Side-chain replacements in a nanobody against a CheX-like protein from Sulfuricurvum

Our target was a chemotaxis phosphatase CheX-like domain-containing protein from Sulfuricurvum, possibly a single domain of it: MLPIIVEAATNFFLHQIRLPYDFIDSTKKRTLFAYIDIETTNGEIHRAYIGCDPMLIQTIAEIFLGEDESDEQTLIDMLLETTNMIVGSAKVLAGELYETSLSIATPFLLSDEEVSAVQLDNSKCIGINGGEMTIALQRL

Our starting binder was this nanobody: QLQLVESGGGLVQAGGSLRLSCTASGSVYRMGWFRQGPGKEREFVAYILWKVDSTYYADSVKGRFTISRDNAKNTLYLQMNSLKSEDTAVYYCAANDKVAFDFSVWGKGTRVTVSS

Here is the predicted structure of the unmutated complex.
């Protein structure tokens, strides 16, 4: 499942954001994280985490809103919407290319305490123009 | 507060076409169309992310309906082609002025009736 979400994220950056990306090791310690739960047809629940540094979130907000300096609530809302768009795209890819039906929930912001508990053993980090996005997946 | 005014509804024969319009009173992050048929729940039709002009459609209308916008007039359009009786509904314009995944502002709706 992680490779499908990563493919959706790279498509988001290539086709909607139109910025080049690389796979990297994370270099930043402060990120905002959202999660969204995914149910498979066999009833398994997976939690997808998407973490972005605030500069990357601001870049995304500039593209969708035309704002070059957004307040914190706008950046949080943009992270939640970005999470929804990426995982929603992953659901479409799963159905069309991998013959897998997924049901996705609503995204939520993690608290600072919850961020420190995110397990990154099943994760990828994407570097975009000096910012980064971490994608992690945990079976619940 | 953002306000939305729909127009363009009417009676049309099956296989026909109709264009709906919705004018917004201010800036929008996204706008879209929902519909509610007789005895049915409100359902998503299409939306557009305003600044980037990215469009999204429900499967039931793909290939038949086209959503577009005129940025200068602050107006959203829904071109409906190859209309079917099951397209009969009140069509609602919906929008956000801020980033959110739920639509927060709704028009009063415009009625579309598709006769056989």
């Amino acid at each position: 499942m992680l490779p499908i979400i990563v493919e959706a994220a790279t498509n988001f950056f290539l086709h909607q954001i139109r910025l080049p990306y690389d796979f990297i090791d994370s270099t930043k310690k402060r990120t905002l994280f959202a999660y969204i739960d995914i149910e498979t047809t066999n009833g398994e629940i997976h939690r997808a985490y998407i973490g972005c540094d605030p500069m990357l979130i601001q870049t995304i907000a500039e593209i969708f809103l035309g704002e070059d300096e957004s307040d914190e609530q706008t950046l949080i809302d943009m992270l939640l919407e970005t999470t929804n768009m990426i995982v929603g795209s992953a659901k479409v890819l799963a159905g069309e290319l991998y013959e897998t039906s997924l049901s996705i929930a609503t995204p939520f912001l993690l608290s600072d305490e919850e961020v420190s508990a995110v397990q990154l053993d099943n994760s990828k980090c994407i570097g975009i123009n000096g910012g980064e996005m971490t994608i992690a997946l945990q079976r619940l | 507060q953002l306000q939305l005014v729909e127009s363009g509804g009417g009676l049309v024969q099956a296989g026909g076409s109709l264009r709906l319009s919705c004018t917004a009173s201010g800036s929008v992050y996204r706008m879209g169309w929902f519909r509610q048929g007789p005895g049915k729940e409100r359902e998503f039709v299409a939306y557009i992310l305003w600044k980037v002009d990215s469009t999204y459609y429900a499967d039931s209308v793909k290939g038949r309906f086209t959503i577009s916008r005129d940025n200068a007039k602050n107006t959203l359009y829904l071109q409906m082609n190859s209309l079917k009786s099951e397209d009969t509904a009140v069509y609602y314009c919906a929008a956000n002025d801020k980033v959110a995944f739920d639509f927060s502002v709704w028009g009063k709706g415009t009625r579309v009736t598709v006769s056989s």

The site we will look at was mostly helical. It included the target's hydrophobic I63, F64, L65, M78, L80 and M85, acidic D77 and E81, and polar Q16, T74 and N84, with G66, E67 and P107 contributed by loops. Numbering runs sequentially along each chain and follows no antibody scheme.

All structures were computed, and each outcome came from comparing modelled interfaces, with nothing measured. Every trial was built on the best design so far, which I will call the parent sequence, and was judged against it.

1. We begin in the binder's third loop, CDR3, with K98L, F101A and S104K. The starting nanobody could not be placed reliably on the target, so the old residues had no contacts we could assign. In this binder, the replacements were predicted to reduce binding. The variant's placement was also uncertain, and we cannot separate the effect of moving a positive charge from that of removing an aromatic ring.

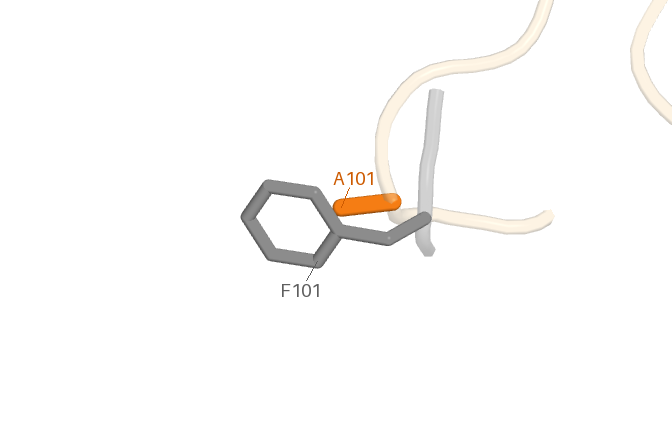
F101A is shown with the old binder overlaid on the new pose, the old side chain gray and the new one orange; target residues, blue in these close-ups, are too distant to appear here. Only one of the repeated predictions is pictured each time, with dashes for its possible hydrogen bonds; some don't hold up in repeat predictions, and the text doesn't count them.

2. K98H exchanged a flexible, charged CDR3 lysine, with no known partner, for a compact imidazole ring. The predicted binding outlook was neutral, and the parent sequence stayed as it was. H98 made no consistent contact with the target, which may be why it mattered so little.

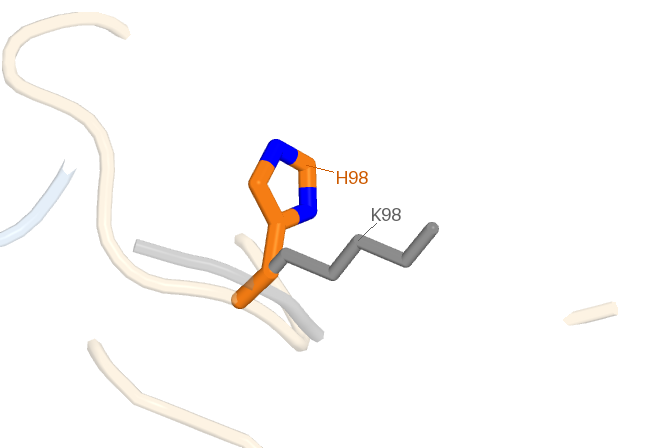
K98H is shown, with no target residue near enough to draw.

3. Next door, V99Y put a large aromatic side chain in place of a small branched one whose contacts were undefined. What followed for predicted binding was impairment. No dependable binding geometry emerged, so the contacts offered no explanation.

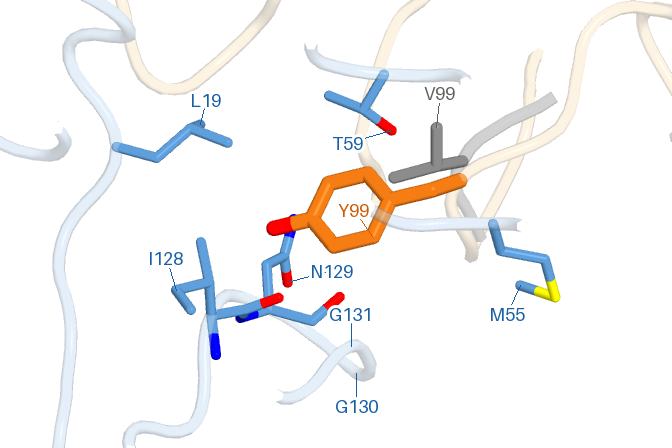
V99Y is shown near target residues including L19, M55, T59 and I128, with the old binder overlaid on the new pose.

4. K51M and V52M placed methionines in the binder's second loop, CDR2, while V99H added a polar ring to CDR3. None of the old residues had established partners. In this binder, the combination lowered modelled binding. The nanobody still did not settle on the target, and no single replacement could be blamed.

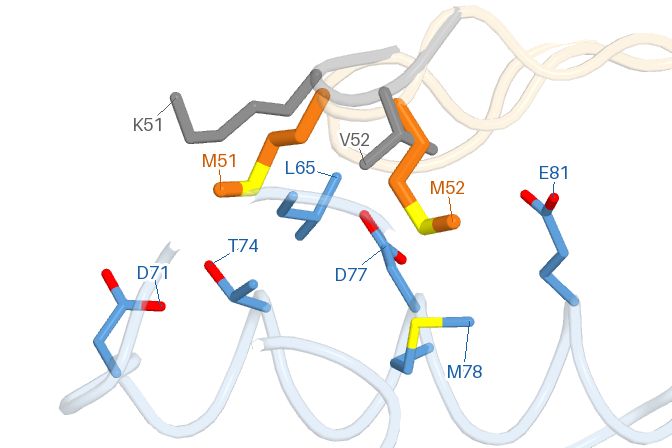
K51M and V52M are shown near target residues including L65, T74, M78 and E81, with the old binder overlaid on the new pose.

5. F101N turned the CDR3 phenylalanine, its contacts still unresolved, into a small polar amide. The computed outlook for binding was negative. N101 could not be located with confidence either, so the loss of hydrophobic surface was only a possible reason.

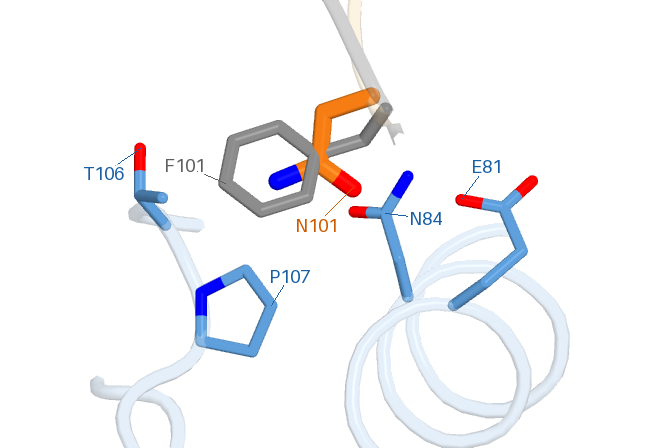
F101N is shown with target E81, N84, T106 and P107.

6. Y29A and R30S shortened two side chains in the binder's first loop, CDR1, and Y56F removed a hydroxyl at the edge of CDR2. What the old residues touched was unknown. The expected consequence for binding was impairment. With a ring, a charge and a hydroxyl gone together, and the complex still ill defined, the cause remained open.

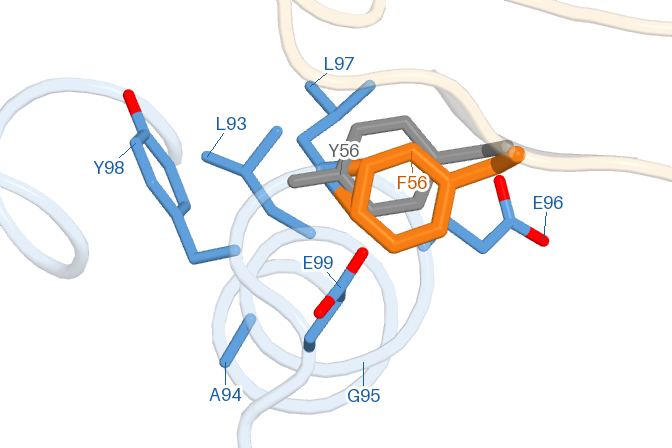
Y56F is shown near target L93 through E99, with the old binder overlaid on the new pose.

7. Y29N changed only the CDR1 tyrosine, which had no assignable contacts, to asparagine. In this binder, Y29N was predicted to weaken binding. There was again no trustworthy placement, though the result suggested that a small polar group could not stand in for the phenol ring.

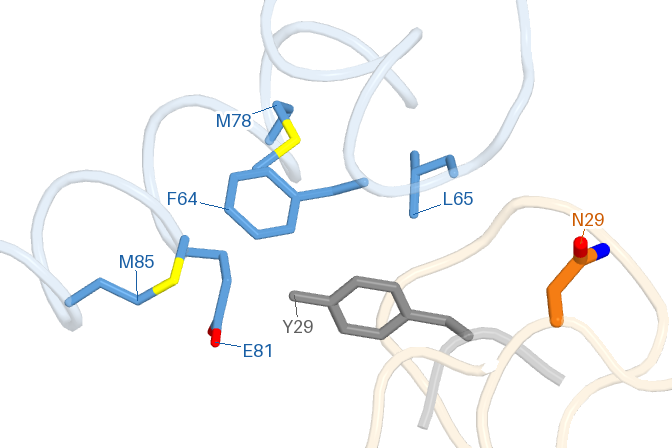
Y29N is shown with target F64, L65, M78, E81 and M85.

8. F101L returned to the CDR3 phenylalanine, still without defined partners, and made it a smaller, branched hydrophobe. The predicted binding outlook was strongly positive, and this became the parent sequence. The nanobody now took up a well-defined position, with L101 nestled against the target's L80, N84 and P107. Leucine probably fitted this patch between helix and loop better than a broad, flat ring, while supplying nonpolar surface that asparagine and alanine lacked.

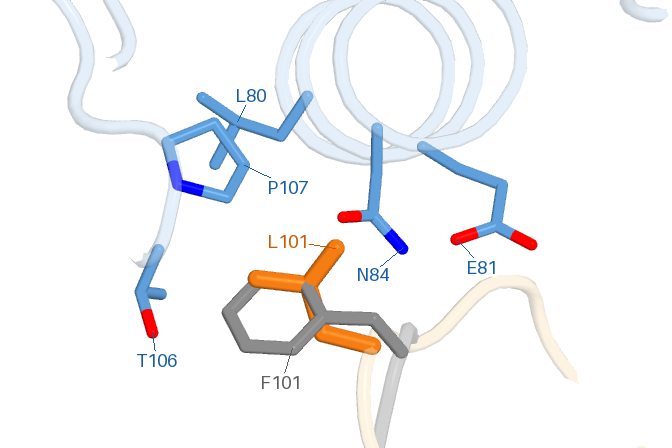
F101L is shown with target L80, E81, N84, T106 and P107.

9. Y29L, L49I and K51V came together. In the parent sequence, Y29 lay against the target's F64, L65 and E81 and hydrogen-bonded to E81. In CDR2, L49 rested on target F64, and K51 ran along target F64, L65 and G66. What followed for modelled binding was severe impairment, and the defined placement vanished. Leucine could not have kept the bond to E81, and valine may have been too short to replace lysine, but these effects were not separated.

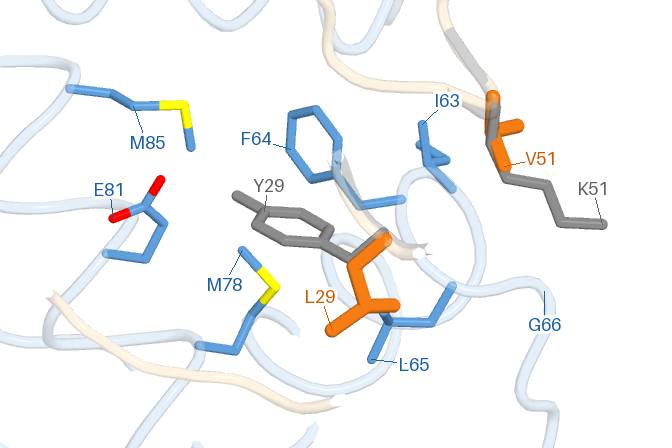
K51V and Y29L are shown with target residues including F64, L65, G66 and E81, with the variant overlaid on the earlier pose.

10. R30Y replaced the CDR1 arginine that formed a salt bridge with target E81. In this binder, R30Y sharply reduced predicted binding. The nanobody no longer had a reliable position. Since a neutral tyrosine cannot balance a carboxylate's charge, the likely reading is that the salt bridge helped anchor the interface.

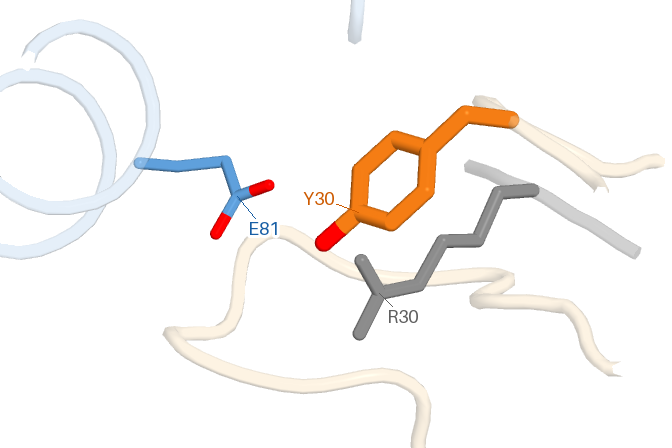
R30Y is shown with target E81.

11. K51R kept the positive charge on the CDR2 residue that lay across target F64, L65 and G66. The computed binding outlook was positive, and R51 joined L101 in the parent sequence. Arginine preserved that packing and added a hydrogen bond to the backbone of target I63. Its longer reach and guanidinium group plausibly suited the end of this helix, where backbone carbonyls tend to be exposed.

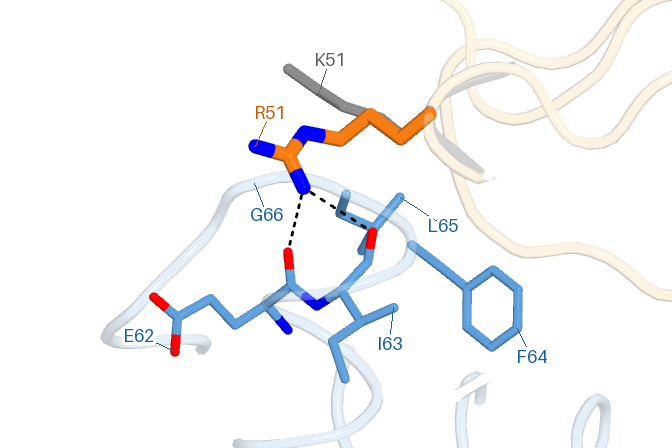
K51R is shown with target E62, I63, F64, L65 and G66.

12. Y29V, S54Y and Y56Q involved two parts of the site. The binder's Y29 had packed against target F64, L65 and E81 and bonded to E81, while S54 grazed target Q16 and Y56 hydrogen-bonded to it. The predicted result was a large loss of binding. No reliable arrangement remained to inspect. Losing Y29 was a reasonable suspect, given trial 7, but either of the other replacements could have contributed.

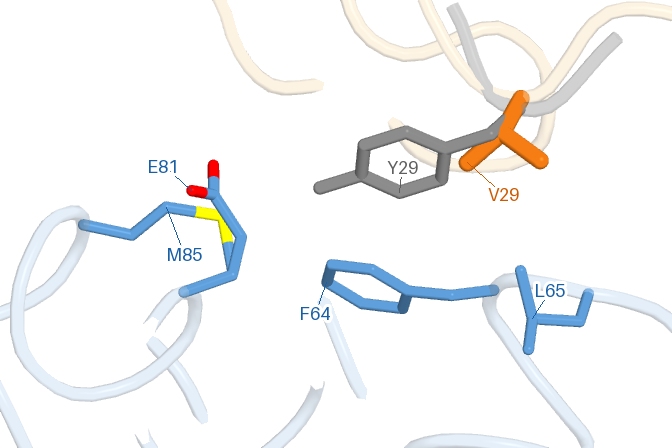
Y29V is shown with target F64, L65, E81 and M85.

13. A100M lengthened a CDR3 alanine that only brushed target E81. In this binder, the replacement was computed to reduce binding. Methionine made the same glancing contact, so its extra bulk gained no packing, although the contacts did not reveal why it did harm.

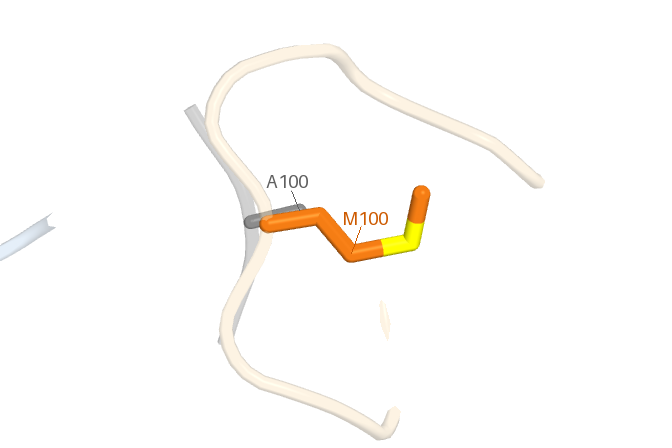
A100M is shown, with no target residue within drawing distance.

14. Y56P put proline in place of the binder tyrosine that hydrogen-bonded to target Q16. The modelled binding outlook was strongly negative. P56 had no persistent contact with the target, and the bond from the binder's R51 to the target's I63 backbone disappeared as well. Proline restricts the main chain and lacks an amide hydrogen, so it may have disturbed the strand supporting CDR2.

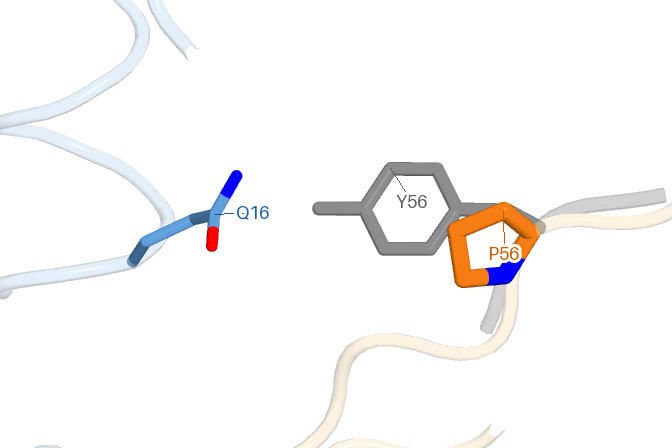
Y56P is shown with target Q16.

15. L49Y and S54I in CDR2 were combined with K98H in CDR3. Beforehand, L49 rested on target F64, S54 just reached target Q16, and K98 had no regular partner. What followed for predicted binding was a large enhancement, and all three entered the parent sequence. Y49 packed against target F64 and M85 and hydrogen-bonded to E81. I54 leaned on target Q16 and F64, while H98 bonded to target E67 and lay against T74. Elsewhere, the binder's L101 renewed its packing on target L80, and Y56 lost its bond to Q16. Fuller coverage of F64 and a new partner for E81 could explain the gain, but this trial could not divide the credit.

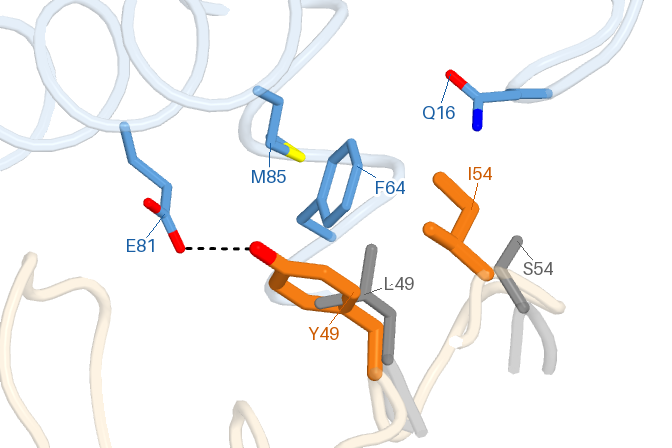
L49Y and S54I are shown with target Q16, F64, E81 and M85.

16. Y29W, Y49H and R51T altered binder residues that all touched target F64. Both tyrosines also hydrogen-bonded to target E81, and R51 extended over L65 and G66. In this binder, the set was predicted to reduce binding greatly. The complex became uncertain again. Tryptophan and histidine can donate hydrogen bonds, but perhaps not from where the tyrosine hydroxyls had sat, and threonine lacked arginine's reach. Any of these might have been responsible.

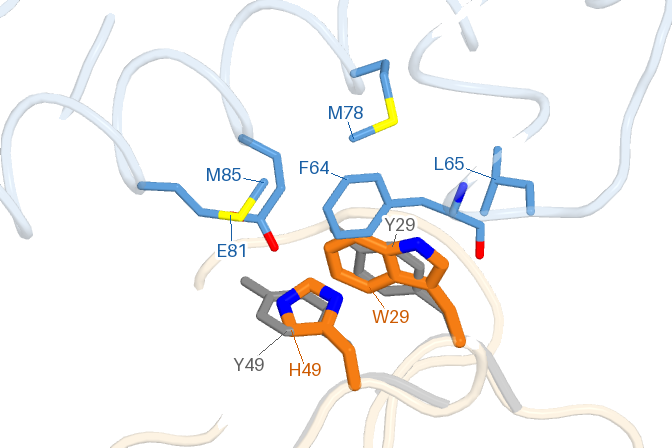
Y29W and Y49H are shown with target F64, L65, M78, E81 and M85, with the variant overlaid on the earlier pose.

17. Y49F removed just the hydroxyl from the tyrosine that lay on target F64 and M85 and bonded to E81. The predicted outlook for binding was strongly negative. The nanobody shifted, leaving F49 against E81 with no hydrogen bond. In CDR3, H98 lost its contacts with target E67 and T74, and L101 came away from L80. The hydroxyl therefore appeared to hold the whole binder in register, which a ring alone could not do.

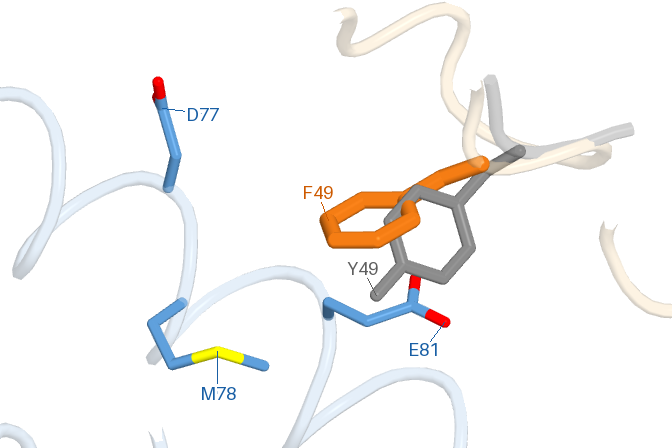
Y49F is shown with target D77, M78 and E81, with the old binder overlaid on the new pose.

18. H98R put a long, charged side chain in place of the histidine that bonded to target E67 and rested on T74. What followed for computed binding was no net effect, so the parent sequence kept H98. Arginine gave up those contacts and only skimmed target Q73, which suggested that they contributed little.

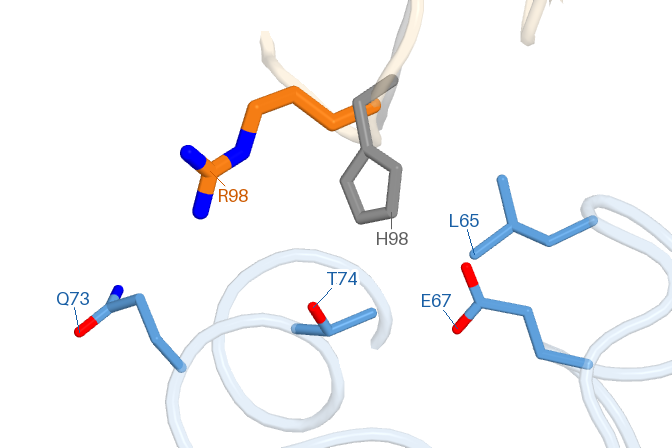
H98R is shown with target L65, E67, Q73 and T74.

The best design overall came from trial 15 and was predicted to bind far better than the start. It carried L49Y, K51R, S54I, K98H and F101L: QLQLVESGGGLVQAGGSLRLSCTASGSVYRMGWFRQGPGKEREFVAYIYWRVDITYYADSVKGRFTISRDNAKNTLYLQMNSLKSEDTAVYYCAANDHVALDFSVWGKGTRVTVSS

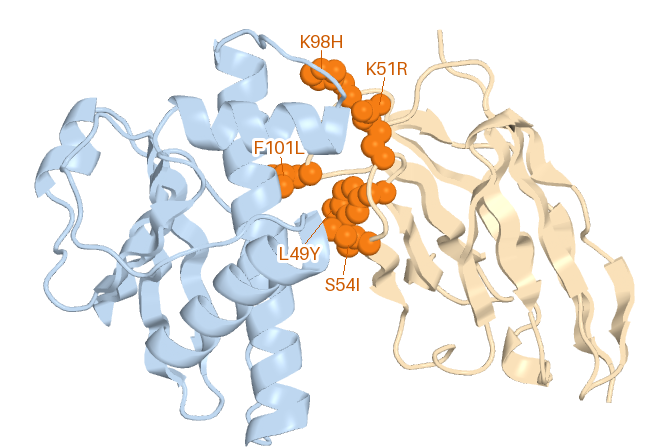
The whole final complex is shown with the target pale blue, the binder pale orange, and side chains that differ from the start as orange spheres.

So what did this target want from a binder? Above all, the predictions favored polar partners for its E81, combined with cover for its hydrophobic F64, L65 and M85. Tyrosines at binder positions 29 and 49 did both jobs, with rings for packing and hydroxyls for the carboxylate, while arginine at 30 supplied the opposite charge. The clearest evidence came from R30Y and Y49F, each very costly on its own.

The predictions also favored a medium-sized aliphatic side chain at binder position 101, where leucine met target L80, E81, N84 and P107. At 51, arginine did better than lysine along target F64 to G66, although its backbone hydrogen bond was absent from the final model. Branched hydrophobes completed the interface: V52 on target I63 and F64, I54 on Q16 and F64, and V99 on L65, D77, M78 and E81. Their individual contributions were less certain. Binder position 98 was more tolerant, accepting histidine or arginine about equally.

The predictions argued against removing the binder's partners for E81, adding bulk at 99 or 100, putting a small polar residue at 101, or introducing proline at 56.